# Editing a nanobody against the bacterial protein E2O60_01860

The target is E2O60_01860, a bacterial UPF0301 protein, and the sequence used here may be a single domain of it.

Target sequence: MTEDKANLVDKCLIATPAIKDPLFASSLVYICEHSKDGTMGLVVNHQTSQTLEDIFIQLDIECLDEAIKQQPVFIGGPVQLEQGFVLHTTTENWQKSAEISPGIHLTSSMDILQAIADNKGPEDYLVILGFSGWAAGQLESELQQNSWLTSASGAELLFHKQPGDKWQMAFDTLGFDISMLSPVSGNA

The binder is a 119-residue nanobody whose three variable loops are CDR1, CDR2 and CDR3.

Starting sequence: QVQLQESGGGLVQAGGSLRLSCAASGIPISSVDAAWYRQTPGKQRERIAIIYKDGSINYVDSVKGRFTISRDDAKNTMYLQMNSLIPEDTAVYYCNLIRKFKVGDWNFWGRGTQVTVSS

Here is the predicted structure of the unmutated complex.
């Protein structure tokens, strides 16, 4: 019962009103890697102005499917913005990939993008630019300062078709009101 | 907070030698890949040498046999020994540390140090 306290892999971070950084305000962050030496996560609910069509053009990938080309591209965080990642559900052997949890994978190789363009990709996926990083001890400090709440994840939350609903969906699993975290209510 | 401090740059005549140092704080140099980059005006920054976390080393062809990358884990410092310098080696040299995750990299950069090789 006591050994799971520090393992945040496959959990979500729910940004509280204490977060003022515009990139992370109202964000839901999926934790992909977590150790004493640092943490990697992906914001999963903030879209860029780009679509998959923009990515395919940049990579010289042909795609003829208009629905695929219109899929949104997300910003996962400020680190390595030139690198695309695909968070997805397939178990195929992709060249540079990691299993985060049973049924949830993260791939950074171009082979998955080619498969998506050919309509042979995973059923559920997010295409994400960049990632969020925390140095050793940084995430723990931010949790102590109530900058984040932690919640369970899952494919239904991560791949929900209305990204703007994800924050509230995750928060609703916690069973309490966000106003319980605010030191001052809003009427001056 | 990770900080990188380069030193050892300067003016040297062709055929001469310099040793660059990169002192790191806030991150163990033994836990990351460590690299030297250089940039000449009007060109992209290029990686010229890397020492991986496992100790393996790679160089670009233009510096092989002339430059040697090394690290001292006890001093948390990376080095670049540069021998047989030529005017084409004139550039700003940058220290780079790379924390690798399974599918992503987090890079840390120094401010750079100027190396000028005169004929």

The target's site is built mostly from strands and loops, with greasy residues such as Met40, Phe85, Leu106 and Phe131 alongside the acidic Glu33 and Asp37. Numbering is sequential along each chain and follows no antibody scheme. Every structure and outcome below is a model's prediction about the interface, and none is a laboratory measurement.

## S31T and D105R

What comes of pairing S31T in CDR1 with D105R in CDR3? Computed binding goes up, and this design becomes the current lead.

Ser31 had no consistent partner, but threonine, one methyl larger, rests against the target's Asp37. Arg105 loses aspartate's backbone hydrogen bond to the target's Gln80 and only grazes that residue and Phe131. The binder's Pro28 also gains contact with the target's Ala136. Since the edits arrive together, neither can claim the gain.

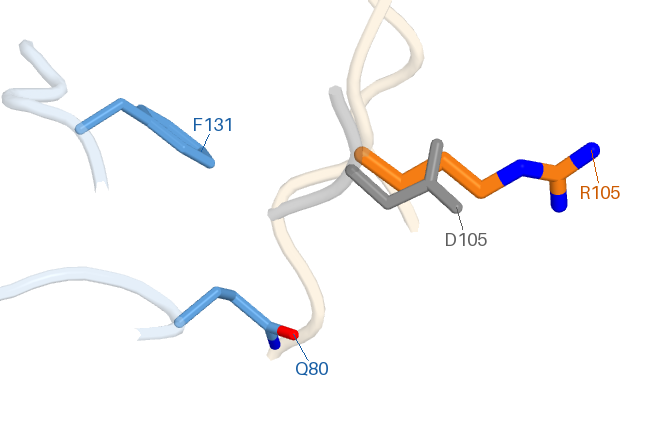
D105R near Gln80 and Phe131, with the old side chain gray, the new one orange and target residues blue. The close-ups each come from a single predicted structure, whose polar contacts are dashed; some don't hold up in repeat predictions, and the text doesn't count them.

## V103N and R105F

How does CDR3 take V103N together with R105F? The pair is predicted to bind far more weakly.

The model finds no reliable placement for the binder. Val103 had nestled against the target's Ser97, Ala98, Leu106 and Ser108, while Arg105 was peripheral. A polar amide may suit that partly greasy patch poorly, though this step cannot separate the edits.

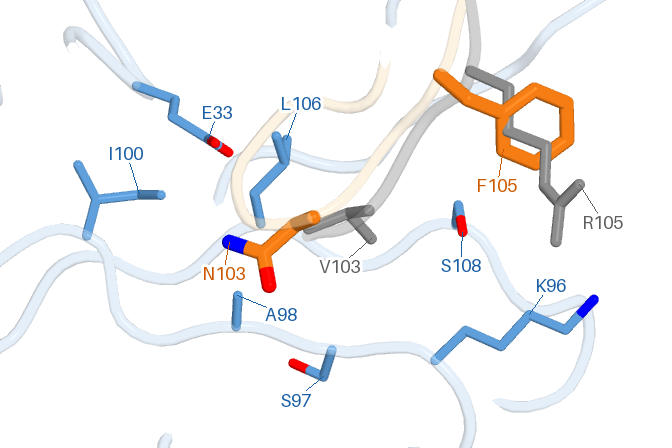
V103N and R105F laid onto the earlier pose, near target residues including Ala98, Leu106 and Ser108.

## W106E

Can glutamate stand in for CDR3's tryptophan? W106E is predicted to weaken binding.

The broad indole ring covered the target's Val79, Phe131, Gly133 and Trp134, and glutamate keeps only Val79. The binder's Arg99 also loses its salt bridge with the target's Glu33. Reduced coverage may contribute in this design.

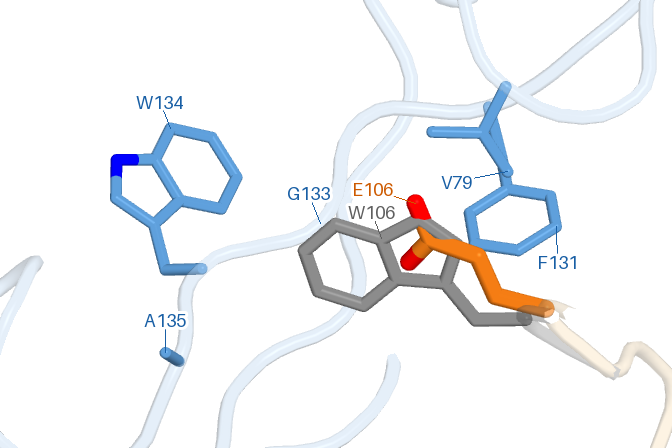
W106E beside the target's Val79, Phe131, Gly133 and Trp134.

## F101W

What does a larger ring do at CDR3 position 101? F101W is inferior by the score.

Tryptophan still touches the target's Glu33, Thr39 and Met40, but misses Phe131, which phenylalanine reached. The binder's Lys102 gains contact with Glu33, while its Pro28 contact and Arg99 salt bridge disappear. The bigger ring probably sits differently and disturbs its neighbors.

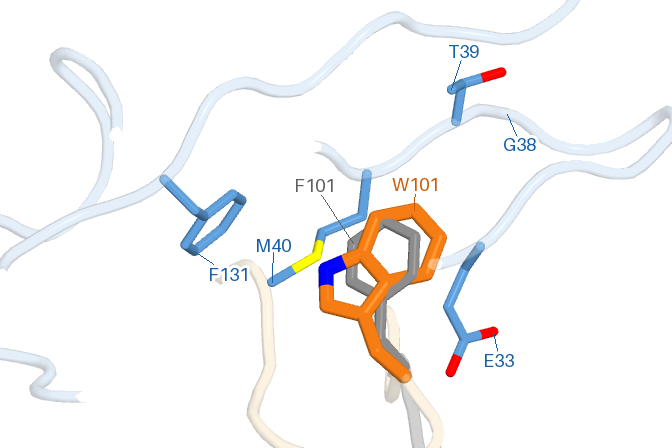
F101W among the target's Glu33, Thr39, Met40 and Phe131.

## V103D

How does an acid fare at CDR3 position 103? With V103D, computed binding goes down sharply.

No trustworthy complex emerges, and this time a single edit is responsible. Aspartate must shed tightly held water to take valine's place by the target's Ala98 and Leu106, which offer no compensating charge. That suggests a need for a nonpolar side chain.

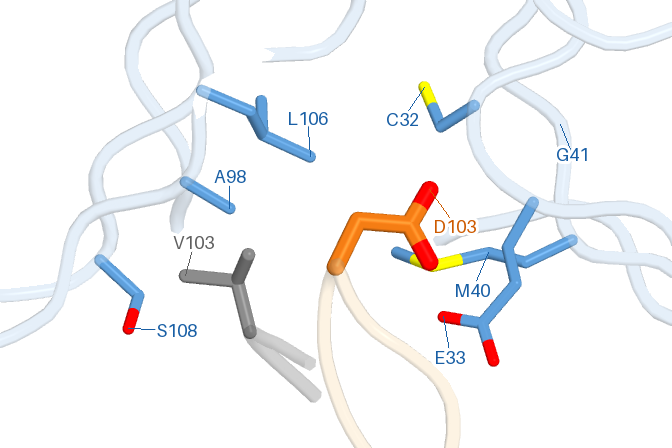
V103D laid onto the earlier pose, near the target's Glu33, Met40, Ala98 and Leu106.

## F101G

What if CDR3 position 101 has no side chain? F101G is expected to hurt badly.

The model can no longer dock the binder with confidence. Glycine removes the ring that bridged the target's Glu33, Thr39, Met40 and Phe131, and makes the loop more flexible. Together with the tryptophan result, this points to a space sized for phenylalanine.

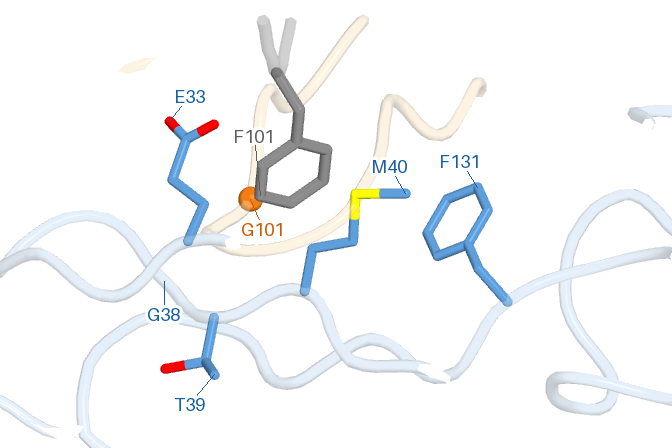
F101G laid onto the earlier pose, by the target's Thr39, Met40 and Phe131.

## R99Q

What happens when CDR3's Arg99 becomes a neutral amide? R99Q is predicted to strengthen binding and is carried forward.

Glutamine gives up the salt bridge with the target's Glu33 but keeps the hydrogen bond to Asp37's backbone. The binder's Ile27, Thr31 and Val103 gain contacts with the target's Ala135, Ala136 and Met40, respectively. Meanwhile, Val103 leaves the target's Ala98, and Trp106 leaves its Phe131. The shorter side chain may let CDR1 settle closer while preserving the useful polar link.

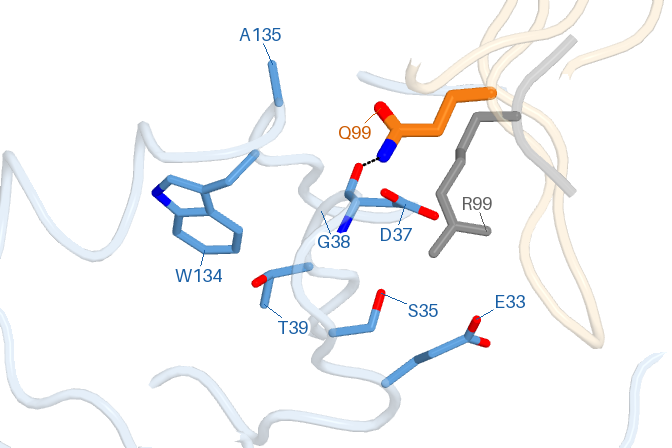
R99Q near the target's Glu33, Asp37 and Trp134.

## W106E with Gln99

How does W106E behave alongside Gln99? This variant is predicted to bind more weakly than the current lead.

Glutamate keeps the target's Val79 but loses Gly133 and Trp134, and the binder's Val103 parts from the target's Met40. A new hydrogen bond from the binder's Gln99 to Trp134's backbone apparently does not make up the difference.

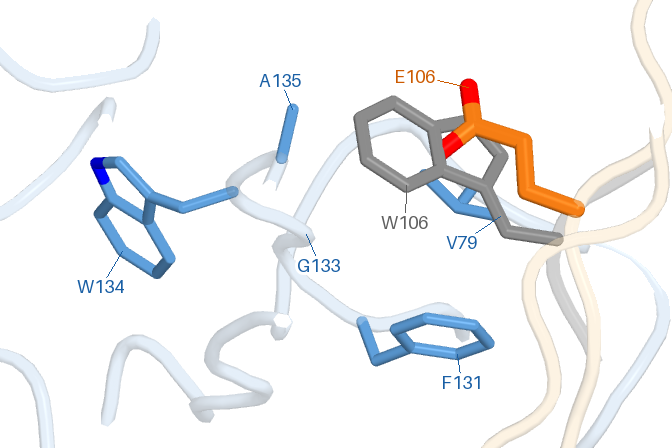
W106E in the Gln99 design, near the target's Val79, Gly133 and Trp134.

## G104Y

What does tyrosine do in place of CDR3's Gly104? G104Y is expected to hurt.

Glycine only brushed the target, whereas tyrosine hydrogen-bonds to the target's Gln80 and touches Gln83, Phe85 and Phe131. The binder's Val103 gains the target's Ser97, Ala98 and Ser108 but loses Met40. Phe101 lets go of the target's Phe131, and Arg105 loses a backbone hydrogen bond it now makes to Gln80 in the current lead. The new ring seems to win its contacts at its neighbors' expense.

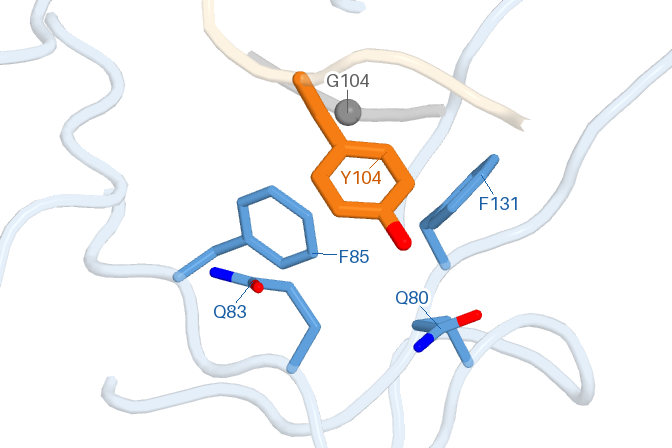
G104Y among the target's Gln80, Gln83, Phe85 and Phe131.

## Q99L

How does a nonpolar residue fare at CDR3 position 99? Q99L is far inferior by the score.

Leucine's side chain cannot hydrogen-bond to the backbone of the target's Asp37, and it finds no lasting partner. The binder shifts position, with its Thr31 leaving the target's Ala136 and its Val103 leaving Met40. Arginine and glutamine both make that hydrogen bond, so it probably helps hold the nanobody in register.

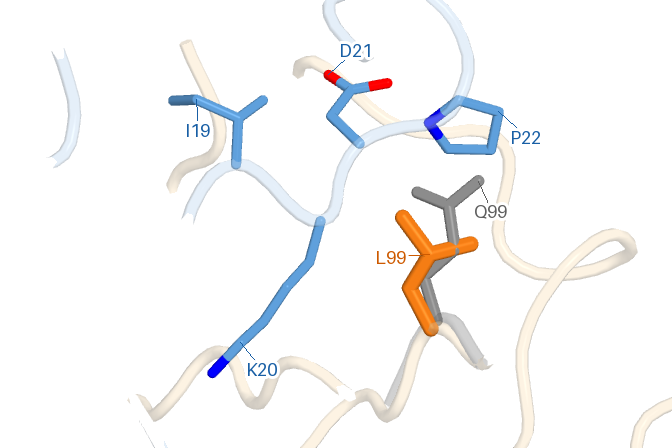
Q99L with the old binder laid onto the new pose, near the target's Ile19, Lys20, Asp21 and Pro22.

## G104P

What about proline at CDR3 position 104? G104P is predicted to weaken binding greatly.

The model settles on no dependable arrangement. Glycine merely skimmed the target's Gln80 and Phe131, so lost contacts explain little. Proline restricts the backbone and tyrosine adds bulk, and the two results suggest that the loop needs glycine's small size or freedom to turn.

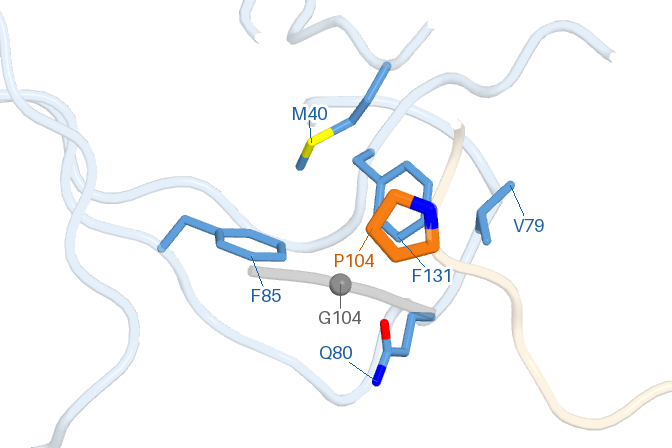
G104P laid onto the earlier pose, near the target's Gln80, Phe85 and Phe131.

## T31R and K53Y

What follows from T31R in CDR1 plus K53Y in CDR2? Computed binding goes down.

Thr31 touched the target's Asp37 and Ala136. Arginine forms a salt bridge with Asp37, but leaves Ala136 and presses against the target's similarly charged Lys36. Tyr53 trades lysine's salt bridge with Asp37 for a hydrogen bond and close contact. Repulsion or that trade could be responsible, and the pair leaves the question open.

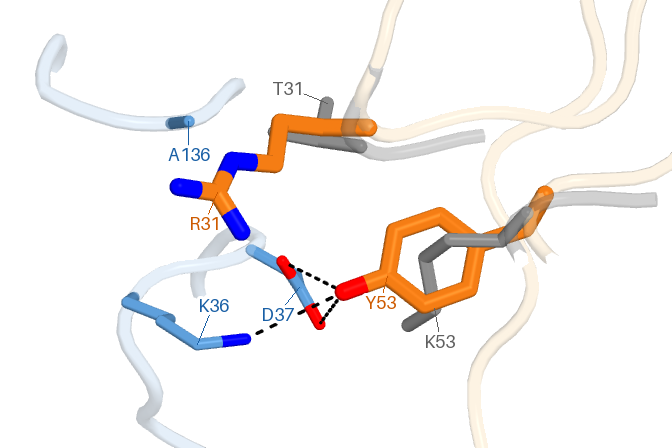
T31R and K53Y around the target's Lys36, Asp37 and Ala136.

## F101Y and K102Q

How do the adjacent CDR3 edits F101Y and K102Q fare? Together they are predicted to bind much more weakly.

No convincing binding mode remains. Tyrosine adds a hydroxyl to the ring that lay against the target's Met40 and Phe131, perhaps crowding a snug space. Glutamine removes a positive charge near the target's Glu33, although Lys102 bonded to that residue through its backbone. Either edit, or both, could matter.

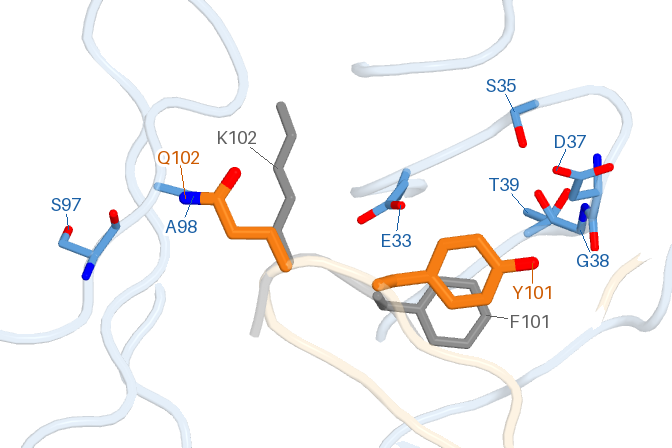
F101Y and K102Q laid onto the earlier pose, near the target's Glu33, Thr39 and Ala98.

## V103L

What does one more carbon do at CDR3 position 103? V103L is predicted to bind more tightly and becomes the current lead.

In the previous lead, valine touched the target's Met40, Phe85 and Leu106. Leucine keeps Leu106 and swaps the others for Lys96, Ser97 and Ala98. Unlike asparagine and aspartate, it stays nonpolar, and its longer reach plausibly fits this stretch of the target better.

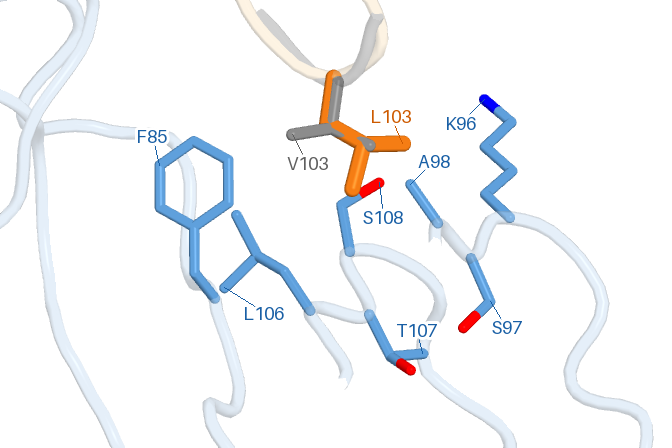
V103L beside the target's Lys96, Ser97, Ala98 and Leu106.

## I27W

How does CDR1 respond to tryptophan at position 27? I27W is inferior by the score.

Both isoleucine and tryptophan lean on the target's Ala135, so the extra bulk finds no new partner. The binder's Lys53 even gains close contact with the target's Asp37. These contacts do not explain the decline.

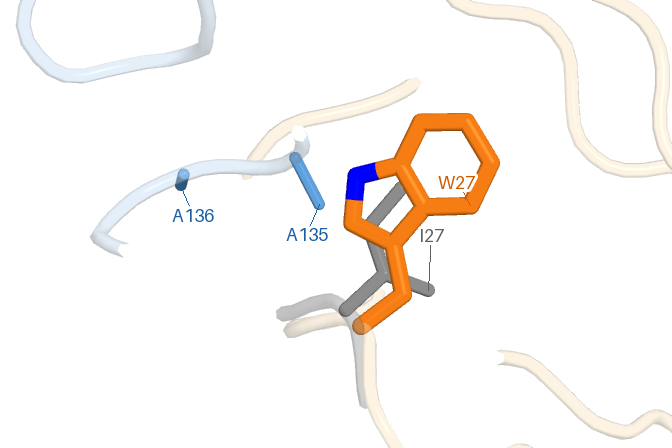
I27W next to the target's Ala135 and Ala136.

## G26E

What does an acid do at CDR1 position 26? G26E leaves computed binding about the same, so the current lead stays.

Glycine and glutamate alike hardly reach the target's Ala135, suggesting that the added charge faces mostly water. The binder's Gln99 gains a hydrogen bond to the backbone of the target's Trp134, without a clear benefit.

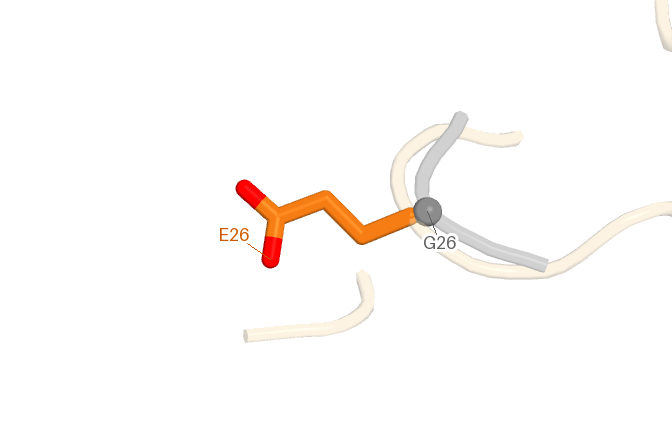
G26E, with no target residue close enough to be drawn.

## W106E with Gln99 and Leu103

How does W106E behave once Leu103 is present? Predicted binding is essentially unchanged, and Trp106 is retained.

Glutamate again keeps only the target's Val79, losing Gly133 and Trp134, and the binder's Gln99 again bonds to Trp134's backbone. Much the same exchange was unfavorable before, so these contacts do not explain the difference. Perhaps Leu103 makes the loop less reliant on tryptophan.

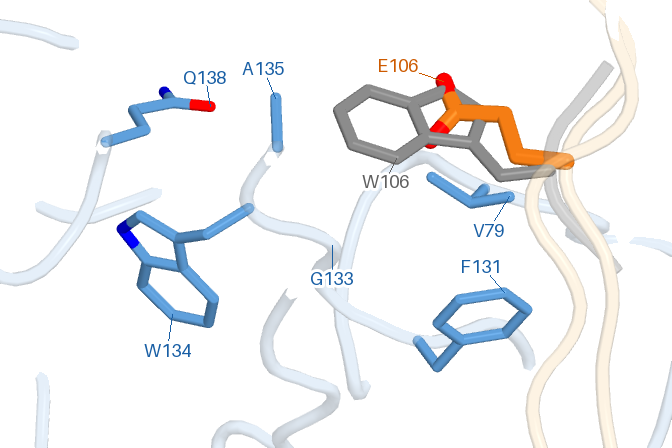
W106E in the Leu103 design, near the target's Val79, Trp134 and Gln138.

## The resulting design

The best design overall carries S31T, R99Q, V103L and D105R. It is predicted to bind far more tightly than the starting nanobody, and the model is confident in its interface.

Final sequence: QVQLQESGGGLVQAGGSLRLSCAASGIPISTVDAAWYRQTPGKQRERIAIIYKDGSINYVDSVKGRFTISRDDAKNTMYLQMNSLIPEDTAVYYCNLIQKFKLGRWNFWGRGTQVTVSS

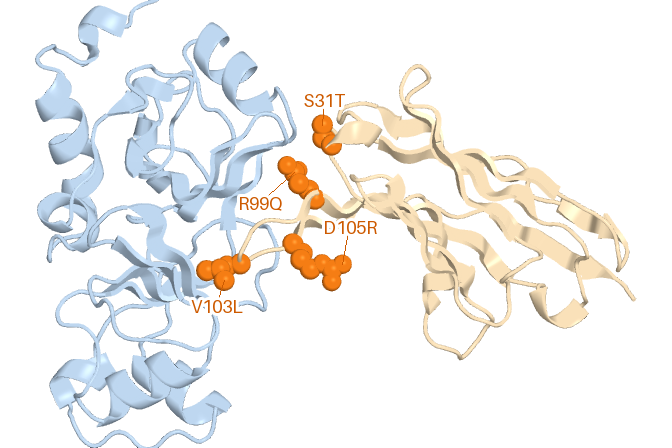
The whole final complex, with the target pale blue, the binder pale orange and side chains that differ from the start as orange spheres.

## What this target wants

The predictions favor an interface carried by CDR3. Position 101 prefers phenylalanine, set against the target's Glu33, Thr39, Met40 and Phe131. Position 103 calls for a nonpolar side chain by the target's Ala98 and Leu106, with leucine the best tried. Position 99 favors a hydrogen-bond donor for the backbone of the target's Asp37, with glutamine ahead of arginine. Glycine is preferred at 104, between residues 102 and 105, whose backbones bond to the target's Glu33 and Gln80. Tryptophan at 106 covers the target's Val79, Gly133 and Trp134, though its advantage fades with Leu103 present.

In the supporting loops, the favored design keeps Ile27, Pro28 and Thr31 along the target's Ala135 and Ala136, and Lys53 paired with its Asp37.

The predictions argue against an acid at 103, leucine at 99, glycine or tryptophan at 101, proline or tyrosine at 104, and tryptophan at 27. Extra contacts deserve caution when they displace those a neighbor already makes.